Biochemist: The target is a bacterial ArsR/SmtB family transcription factor: MSHAPALTDREMTAIGKALADPRRFRMLREIAVAGTLCCQEMRATHPVSAATISHHMKELEAAGLVEIVRQGKFALLRFRQDTMQRYLGQLTGAFGAPLESCDD

The starting nanobody, numbered sequentially, is: QVQLQESGGGVVGPGGSLRLACAFSGRTSGITIMAWFRQTPGEERDFVAAIQLSSGRKSYGDFVEGRFTITRDNAKNTVNLQMNFLKPEDTADYYCAAIDADGGRPATFYWGQGTQVTVSS

The predicted pose of the binder on its target:
Amino acid sequence: MSHAPALTDREMTAIGKALADPRRFRMLREIAVAGTLCCQEMRATHPVSAATISHHMKELEAAGLVEIVRQGKFALLRFRQDTMQRYLGQLTGAFGAPLESCDD
Amino acid sequence: QVQLQESGGGVVGPGGSLRLACAFSGRTSGITIMAWFRQTPGEERDFVAAIQLSSGRKSYGDFVEGRFTITRDNAKNTVNLQMNFLKPEDTADYYCAAIDADGGRPATFYWGQGTQVTVSS
């Protein structure tokens, strides 16, 4: 259980907005499963323009969910698990009750 | 540090083939991706191919058009680029890159010295 600073209301809102688009959510899921994904691999699985992919990746980056490492036209997409875990933890604290195990 | 040594460059006629090799050694922990880039005179460095070491997933620059294949020899810590149907526009310095994208630190590119490929017309 690591100590991390709480996300601000602005950061929480930005993450929620970034997750709300169905295509962007699928893109994020692919990045999360891979851990690190080359942007060219993203283009192979999504029938949209490179500009559209770039827009979605910028939205995820702005929300802190993805890090983009660029070298010319090459872009490496890294999932920010730390941000996601902070976001989920704060949602659980705000809306969830602890899950209690019960005998019987 | 990771150490990179490219080989296999040279001069070939149009339609010919070359095979580039990159041996990587030294401190290799944290290296998650091996890649090839090229730089042509007057242009920015351009992505050629990459392979993710853990999964074997491959990706290619658009200009490759199925002509190049990146492979890894799991036993020898080498990454190869088979280049077929070479065109004069493929003339460039080709660089091997090792990418340290392991979690817990910023991603870092390590570069070889490059190997020249010349496709004479």

Structural biologist: Every structure here is predicted, and every binding outcome is computed from those structures rather than measured.

Biochemist: How do the binder substitutions I33F, P106Q and F109Y fare?

Structural biologist: I33 in CDR1 rests on target L76; in CDR3, P106 grazes target R78 and F109 lies against target Q71 and F74. The candidate is far less likely to bind, by the model. No reliable pose emerges, so the cause is unclear.

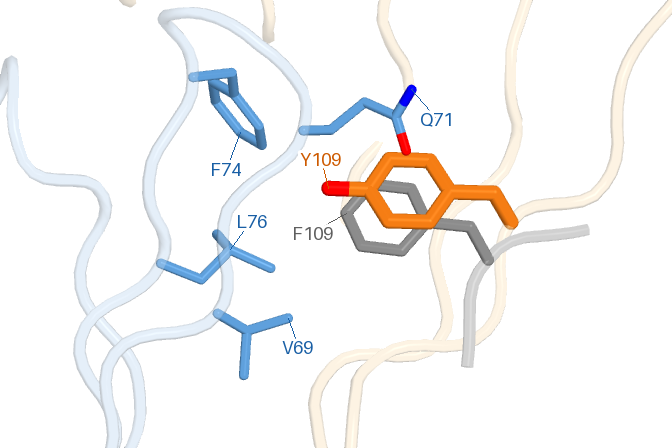
F109Y near target V69, Q71, F74 and L76, with the old side chain gray, the new one orange and target residues blue. Only one of the repeated predictions is pictured each time, with dashes for its possible hydrogen bonds; the discussion ignores those that don't recur across predictions.

Biochemist: What about D102N, R105A and A107W in CDR3?

Structural biologist: The D102 and R105 backbones hydrogen-bond to target R78, and A107 touches target V69. This ranks lower than the start. W107 spreads over target E67, V69, L76 and R78, but both backbone bonds disappear. Despite a new one from binder G103, the bulky ring may unsettle the loop.

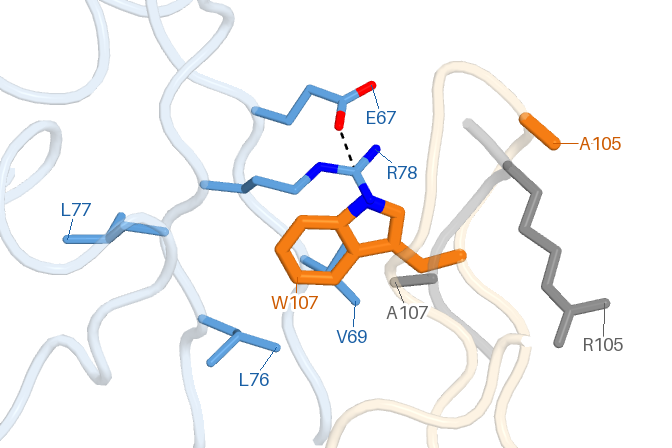
A107W and R105A near target E67, V69, L76 and R78.

Biochemist: And R57I with F109W?

Structural biologist: R57 in CDR2 forms a salt bridge with target E41, while F109 covers target Q71 and F74. The calculation strongly disfavors the pair. There is no dependable pose, though losing a charge pair and enlarging the ring could both hurt.

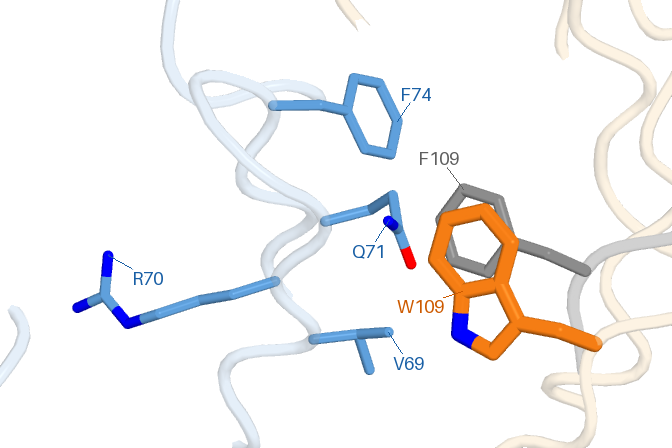
F109W near target V69, Q71 and F74.

Biochemist: Suppose we take Q52E and F109R.

Structural biologist: Q52 in CDR2 hydrogen-bonds to the target's E41 and T36 backbone; F109 sits on target Q71 and F74. We expect a weaker binder. It docks differently, with R109 reaching target E30 and E41, and E52 making no lasting contact. An acid probably suits E41's neighborhood poorly, and arginine may not replace the aromatic packing.

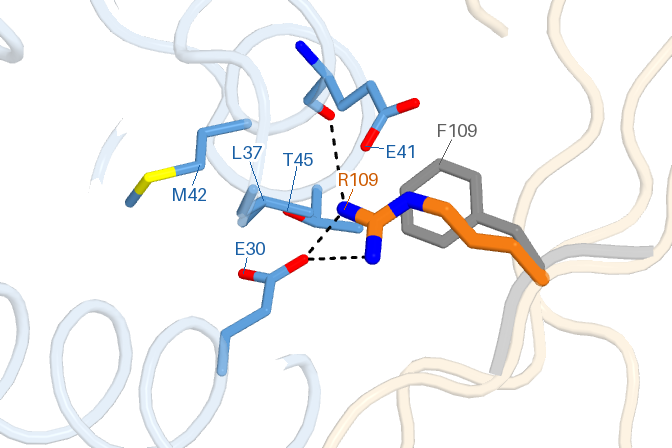
F109R near target E30 and E41, with the old binder laid onto the new pose.

Biochemist: What do D102W and G103K do?

Structural biologist: In CDR3, D102 bonds to target R78 through its backbone, and G103 just brushes that residue. The ranking is essentially unchanged, so the start stays. W102 keeps the bond, which needs no particular side chain, and K103 hydrogen-bonds to target Q81 without evident benefit.

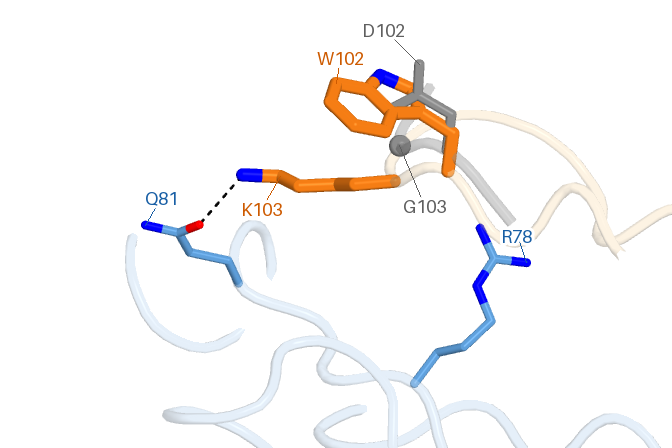
D102W and G103K near target R78 and Q81.

Biochemist: How about R57M and G103Y?

Structural biologist: R57 pairs with target E41, and G103 skims target R78. This candidate is disfavored by the calculation. The pose shifts, putting M57 on target P47 and Y103 on target R26, and binder Q52 loses its bond to E41. That polar attachment may help position the binder.

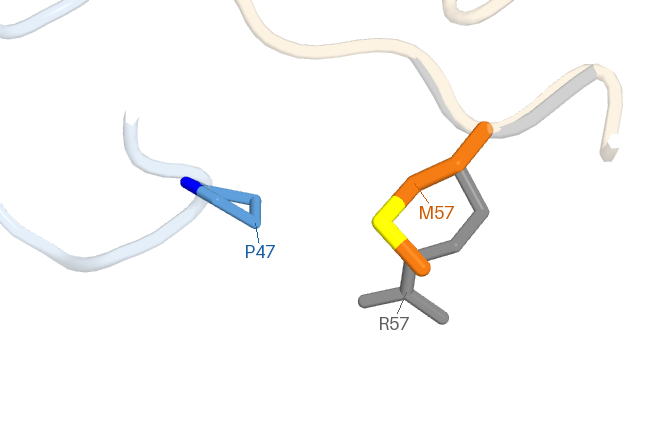
R57M near target P47, with the old binder laid onto the new pose.

Biochemist: And A101K with G103Q?

Structural biologist: A101 in CDR3 lightly touches target T36, L76 and R78, the last also grazed by G103. By the model, binding is less likely. Both replacements make only glancing contacts, and although the binder's A107 backbone bonds to target E67, its Q52 lets go of target E41. Lysine may be too long here.

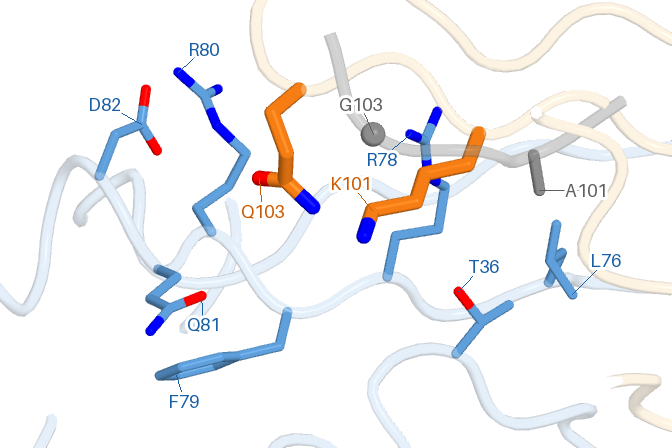
A101K and G103Q near target T36, L76, R78 and Q81.

Biochemist: What happens with Q52R and A107V?

Structural biologist: Q52 bonds to the target's T36 backbone and E41, and A107 meets target V69. The candidate ranks higher and becomes the best design so far, carrying both substitutions forward. R52 keeps the T36 bond and takes over the E41 salt bridge from binder R57. V107 reaches target L76 as well as V69. Charge pairing and a snugger hydrophobic fit are both plausible reasons.

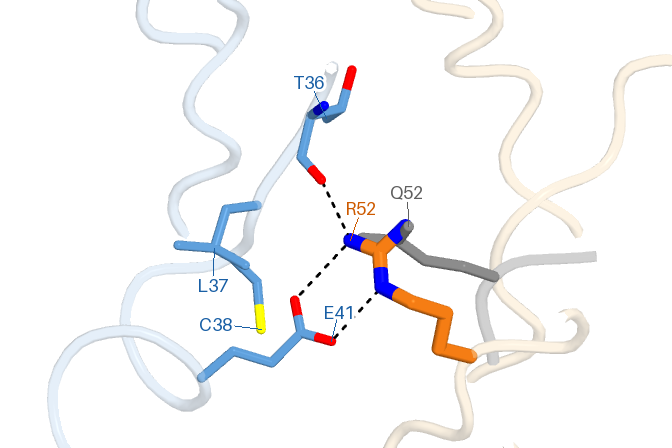
Q52R near target T36, C38 and E41.

Biochemist: From there, what about R52S, G103D and F109V?

Structural biologist: R52 holds target T36 and E41, G103 brushes target R78, and F109 covers target Q71 and F74. This is expected to be a much weaker binder. None of the replacements keeps a stable contact; serine and valine are probably too short to reach the old partners.

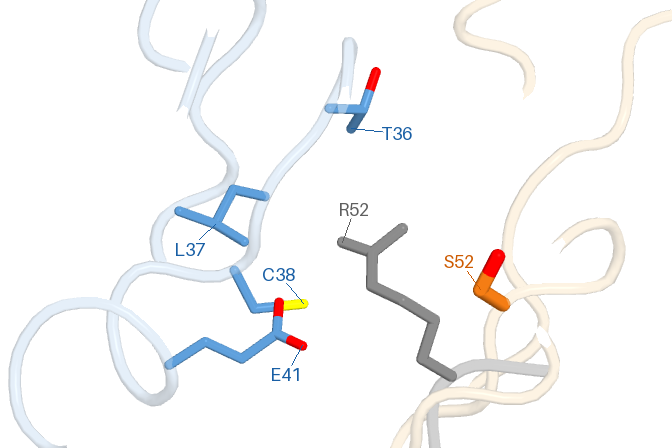
R52S near target T36, C38 and E41.

Biochemist: And R52Q with D102S?

Structural biologist: R52 engages target T36 and E41, while D102 now only skims target R78. The calculation finds little difference, and neither is kept. Q52 hydrogen-bonds to both partners, binder R57 resumes its E41 salt bridge, and the S102 backbone bonds to R78. Glutamine seems workable when a neighbor supplies the charge.

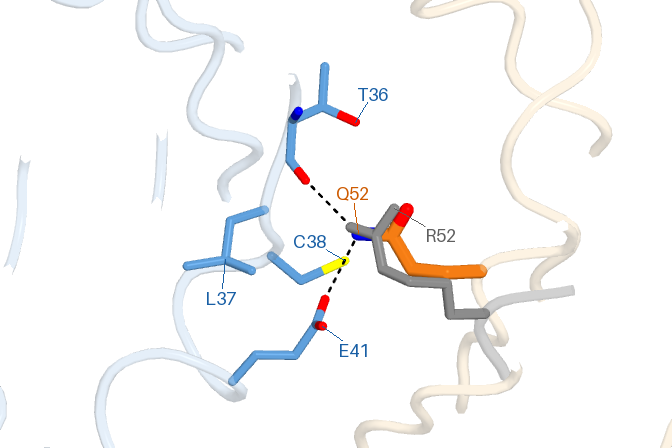
R52Q near target T36, C38 and E41.

Biochemist: How do S59Q and P106W compare?

Structural biologist: S59 in CDR2 rests against target Q40, and P106 grazes target R78. They rank below the best design so far. Q59 extends across target C38, Q40 and E41, while W106 hardly engages anything. The contacts don't explain the drop.

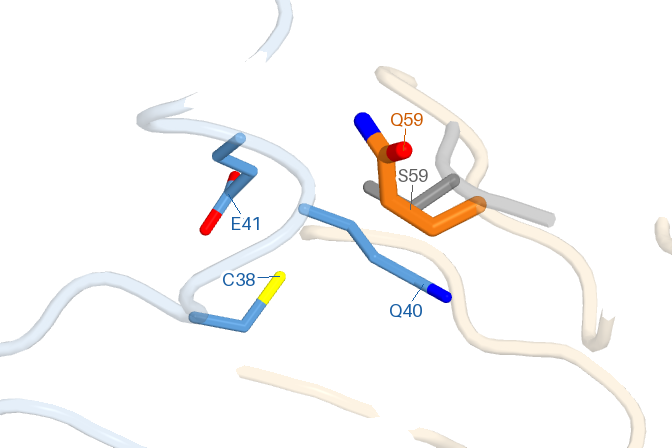
S59Q near target C38, Q40 and E41.

Biochemist: What of I99F and V107Y?

Structural biologist: In CDR3, I99 sits on target F74, and V107 on target V69 and L76. The model makes binding far less likely. F99 leaves F74 for target T36, V69 and L76, Y107 moves to target E67 and R78, and binder R105 loses its backbone bond to R78. The rings probably crowd a surface suited to smaller, branched side chains.

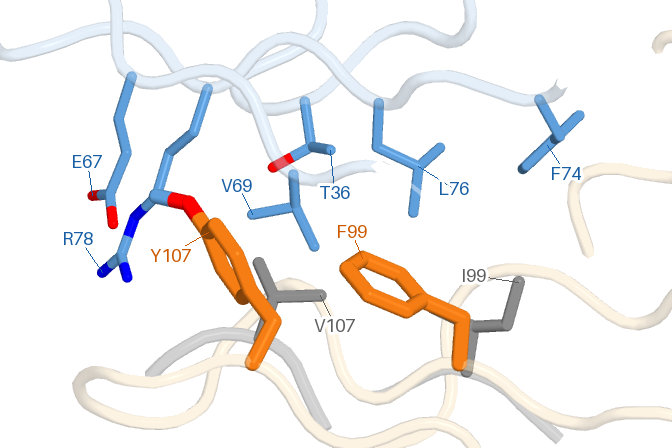
V107Y and I99F near target E67, V69, F74, L76 and R78.

Biochemist: And I33F, K58T and D102S?

Structural biologist: I33 now only brushes target L76, K58 in CDR2 has no lasting contact, and D102 grazes target R78. The calculation favors this candidate, making it the best design so far, with all three retained. F33 spans target C38, E41 and L76, while T58 and S102 make no stable contact. The ring's wider reach is the likeliest reason, though it isn't isolated, and I33F also appeared in an earlier, strongly disfavored combination.

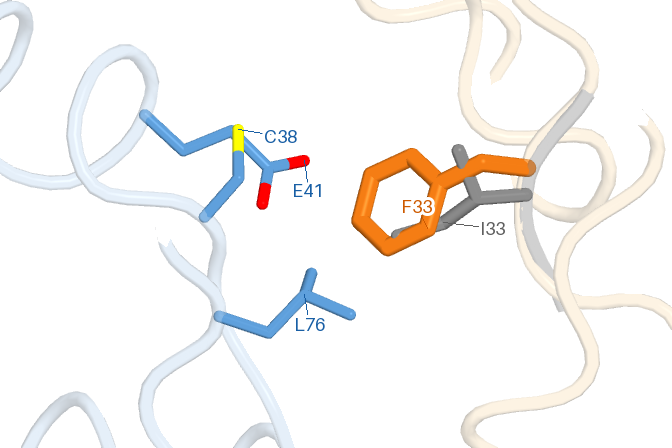
I33F near target C38, E41 and L76.

Biochemist: What follows from R57E, P106F and F109M?

Structural biologist: R57 and P106 lightly touch target E41 and R78, respectively, and F109 lies on target Q71 and F74. The candidate ranks far lower. E57 puts negative charge beside E41, M109 keeps Q71 but loses F74, and F106 adds little. Repulsion and lost aromatic packing probably both contribute.

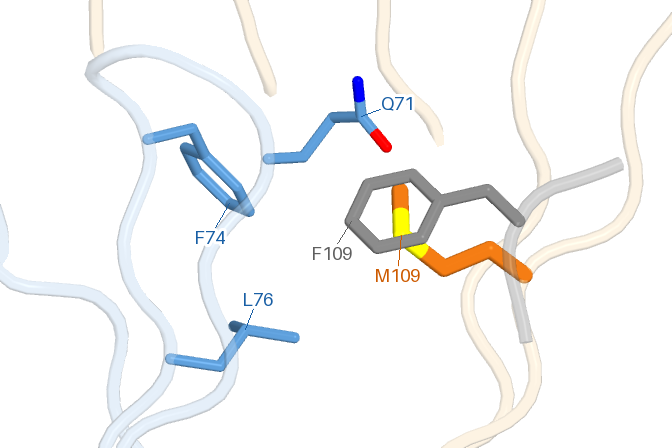
F109M near target Q71, F74 and L76.

Biochemist: How about F33L, S54E and G103P?

Structural biologist: F33 covers target C38, E41 and L76, S54 in CDR2 has no regular partner, and G103 skims target R78. A weaker binder is expected. L33 merely grazes target F74, E54 and P103 find no partner, and the binder's A101 and S59 lose their contacts with target T36 and Q40. Leucine may not fill the ring's space.

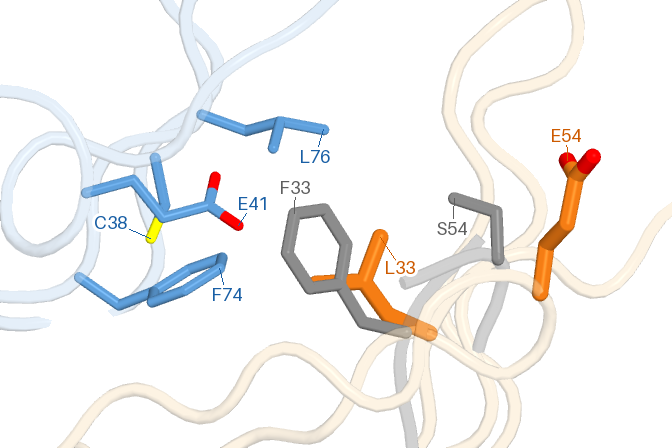
F33L and S54E near target C38, E41, F74 and L76.

Biochemist: And F33L with R57P and S59I?

Structural biologist: F33 spans target C38, E41 and L76, R57 brushes E41, and S59 meets target Q40. This combination is less likely to bind, by the model. P57 and I59 both press on E41, but L33 scarcely reaches C38 or L76. Binder F47 loses Q40, and binder A101 its bond to target T36. The new packing apparently fails to compensate.

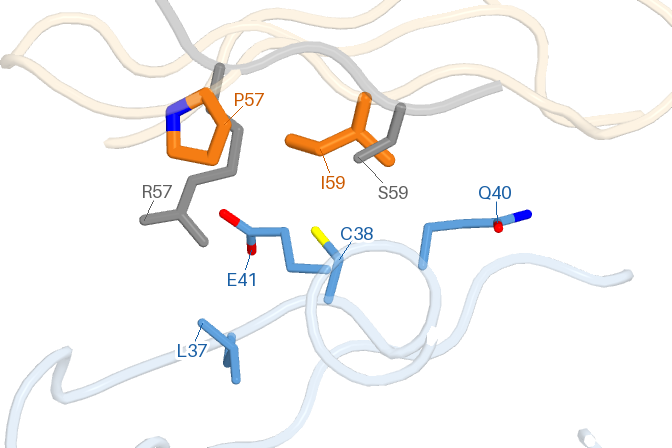
S59I and R57P near target C38, Q40 and E41.

Biochemist: What about F33R, I99Y and V107Q?

Structural biologist: F33 rests on target C38, E41 and L76, I99 on target F74, and V107 on target V69. The calculation heavily disfavors these substitutions. No trustworthy pose results, but adding polar groups to largely hydrophobic contacts is a plausible cause.

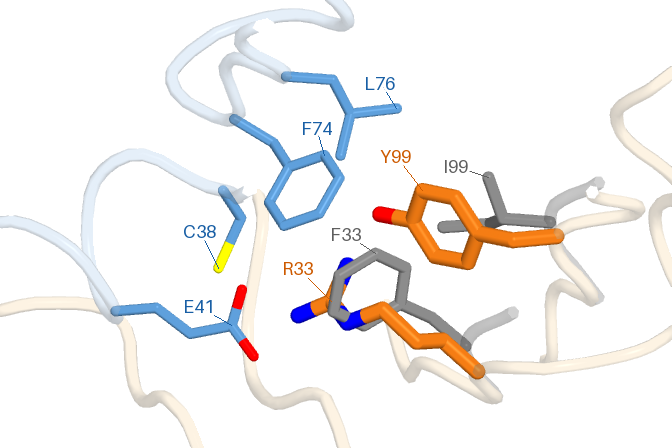
F33R and I99Y near target C38, E41, F74 and L76, with the variant laid onto the earlier design's pose.

Biochemist: And R52Y, I99F and R105N?

Structural biologist: R52 holds target T36 and E41, I99 touches target F74, and the R105 backbone bonds to target R78. This ranks much lower. Y52 hydrogen-bonds to the target's E41 and C38 backbone but offers no salt bridge. F99 again leaves F74, N105 loses the R78 bond, and binder F33 slides from C38 and E41 toward F74. The added rings may disrupt the packing.

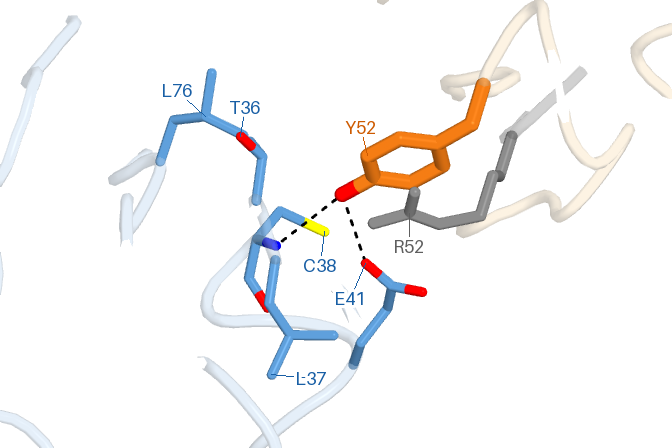
R52Y near target T36, C38 and E41.

Biochemist: Which design comes out best overall?

Structural biologist: The one carrying I33F, Q52R, K58T, D102S and A107V. It is predicted to be a much stronger binder than the start, with moderate confidence in its interface.

Its sequence is: QVQLQESGGGVVGPGGSLRLACAFSGRTSGITFMAWFRQTPGEERDFVAAIRLSSGRTSYGDFVEGRFTITRDNAKNTVNLQMNFLKPEDTADYYCAAIDASGGRPVTFYWGQGTQVTVSS

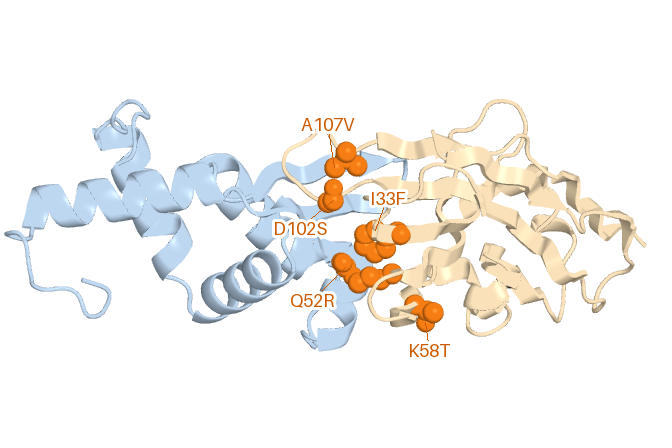
The whole final complex, with the target pale blue, the binder pale orange and side chains that differ from the start as orange spheres.

Biochemist: So what does this target want from a binder?

Structural biologist: The predictions favor hydrophobic cover for the target's strands. Binder F109, I99 and framework F37 and F47 surround target F74, while F37, F109 and framework W111 meet target Q71. Every candidate replacing F109 or I99 ranks lower, though always alongside other substitutions. Binder position 33 appears to suit phenylalanine, spanning target C38, E41 and L76, and position 107 a compact side chain such as valine against target V69.

They also favor complementary polar contacts: arginine at binder 52 or 57 for target E41, and framework D62 for target R43. Small binder residues S59 and A101 sit against target Q40 and T36, and the backbones of binder A101 and R105 bond to target T36 and R78. Position 102 tolerates varied side chains.

The calculations argue against acids facing target E41, aromatic rings at binder 99 or 107, and extra contacts that displace existing ones.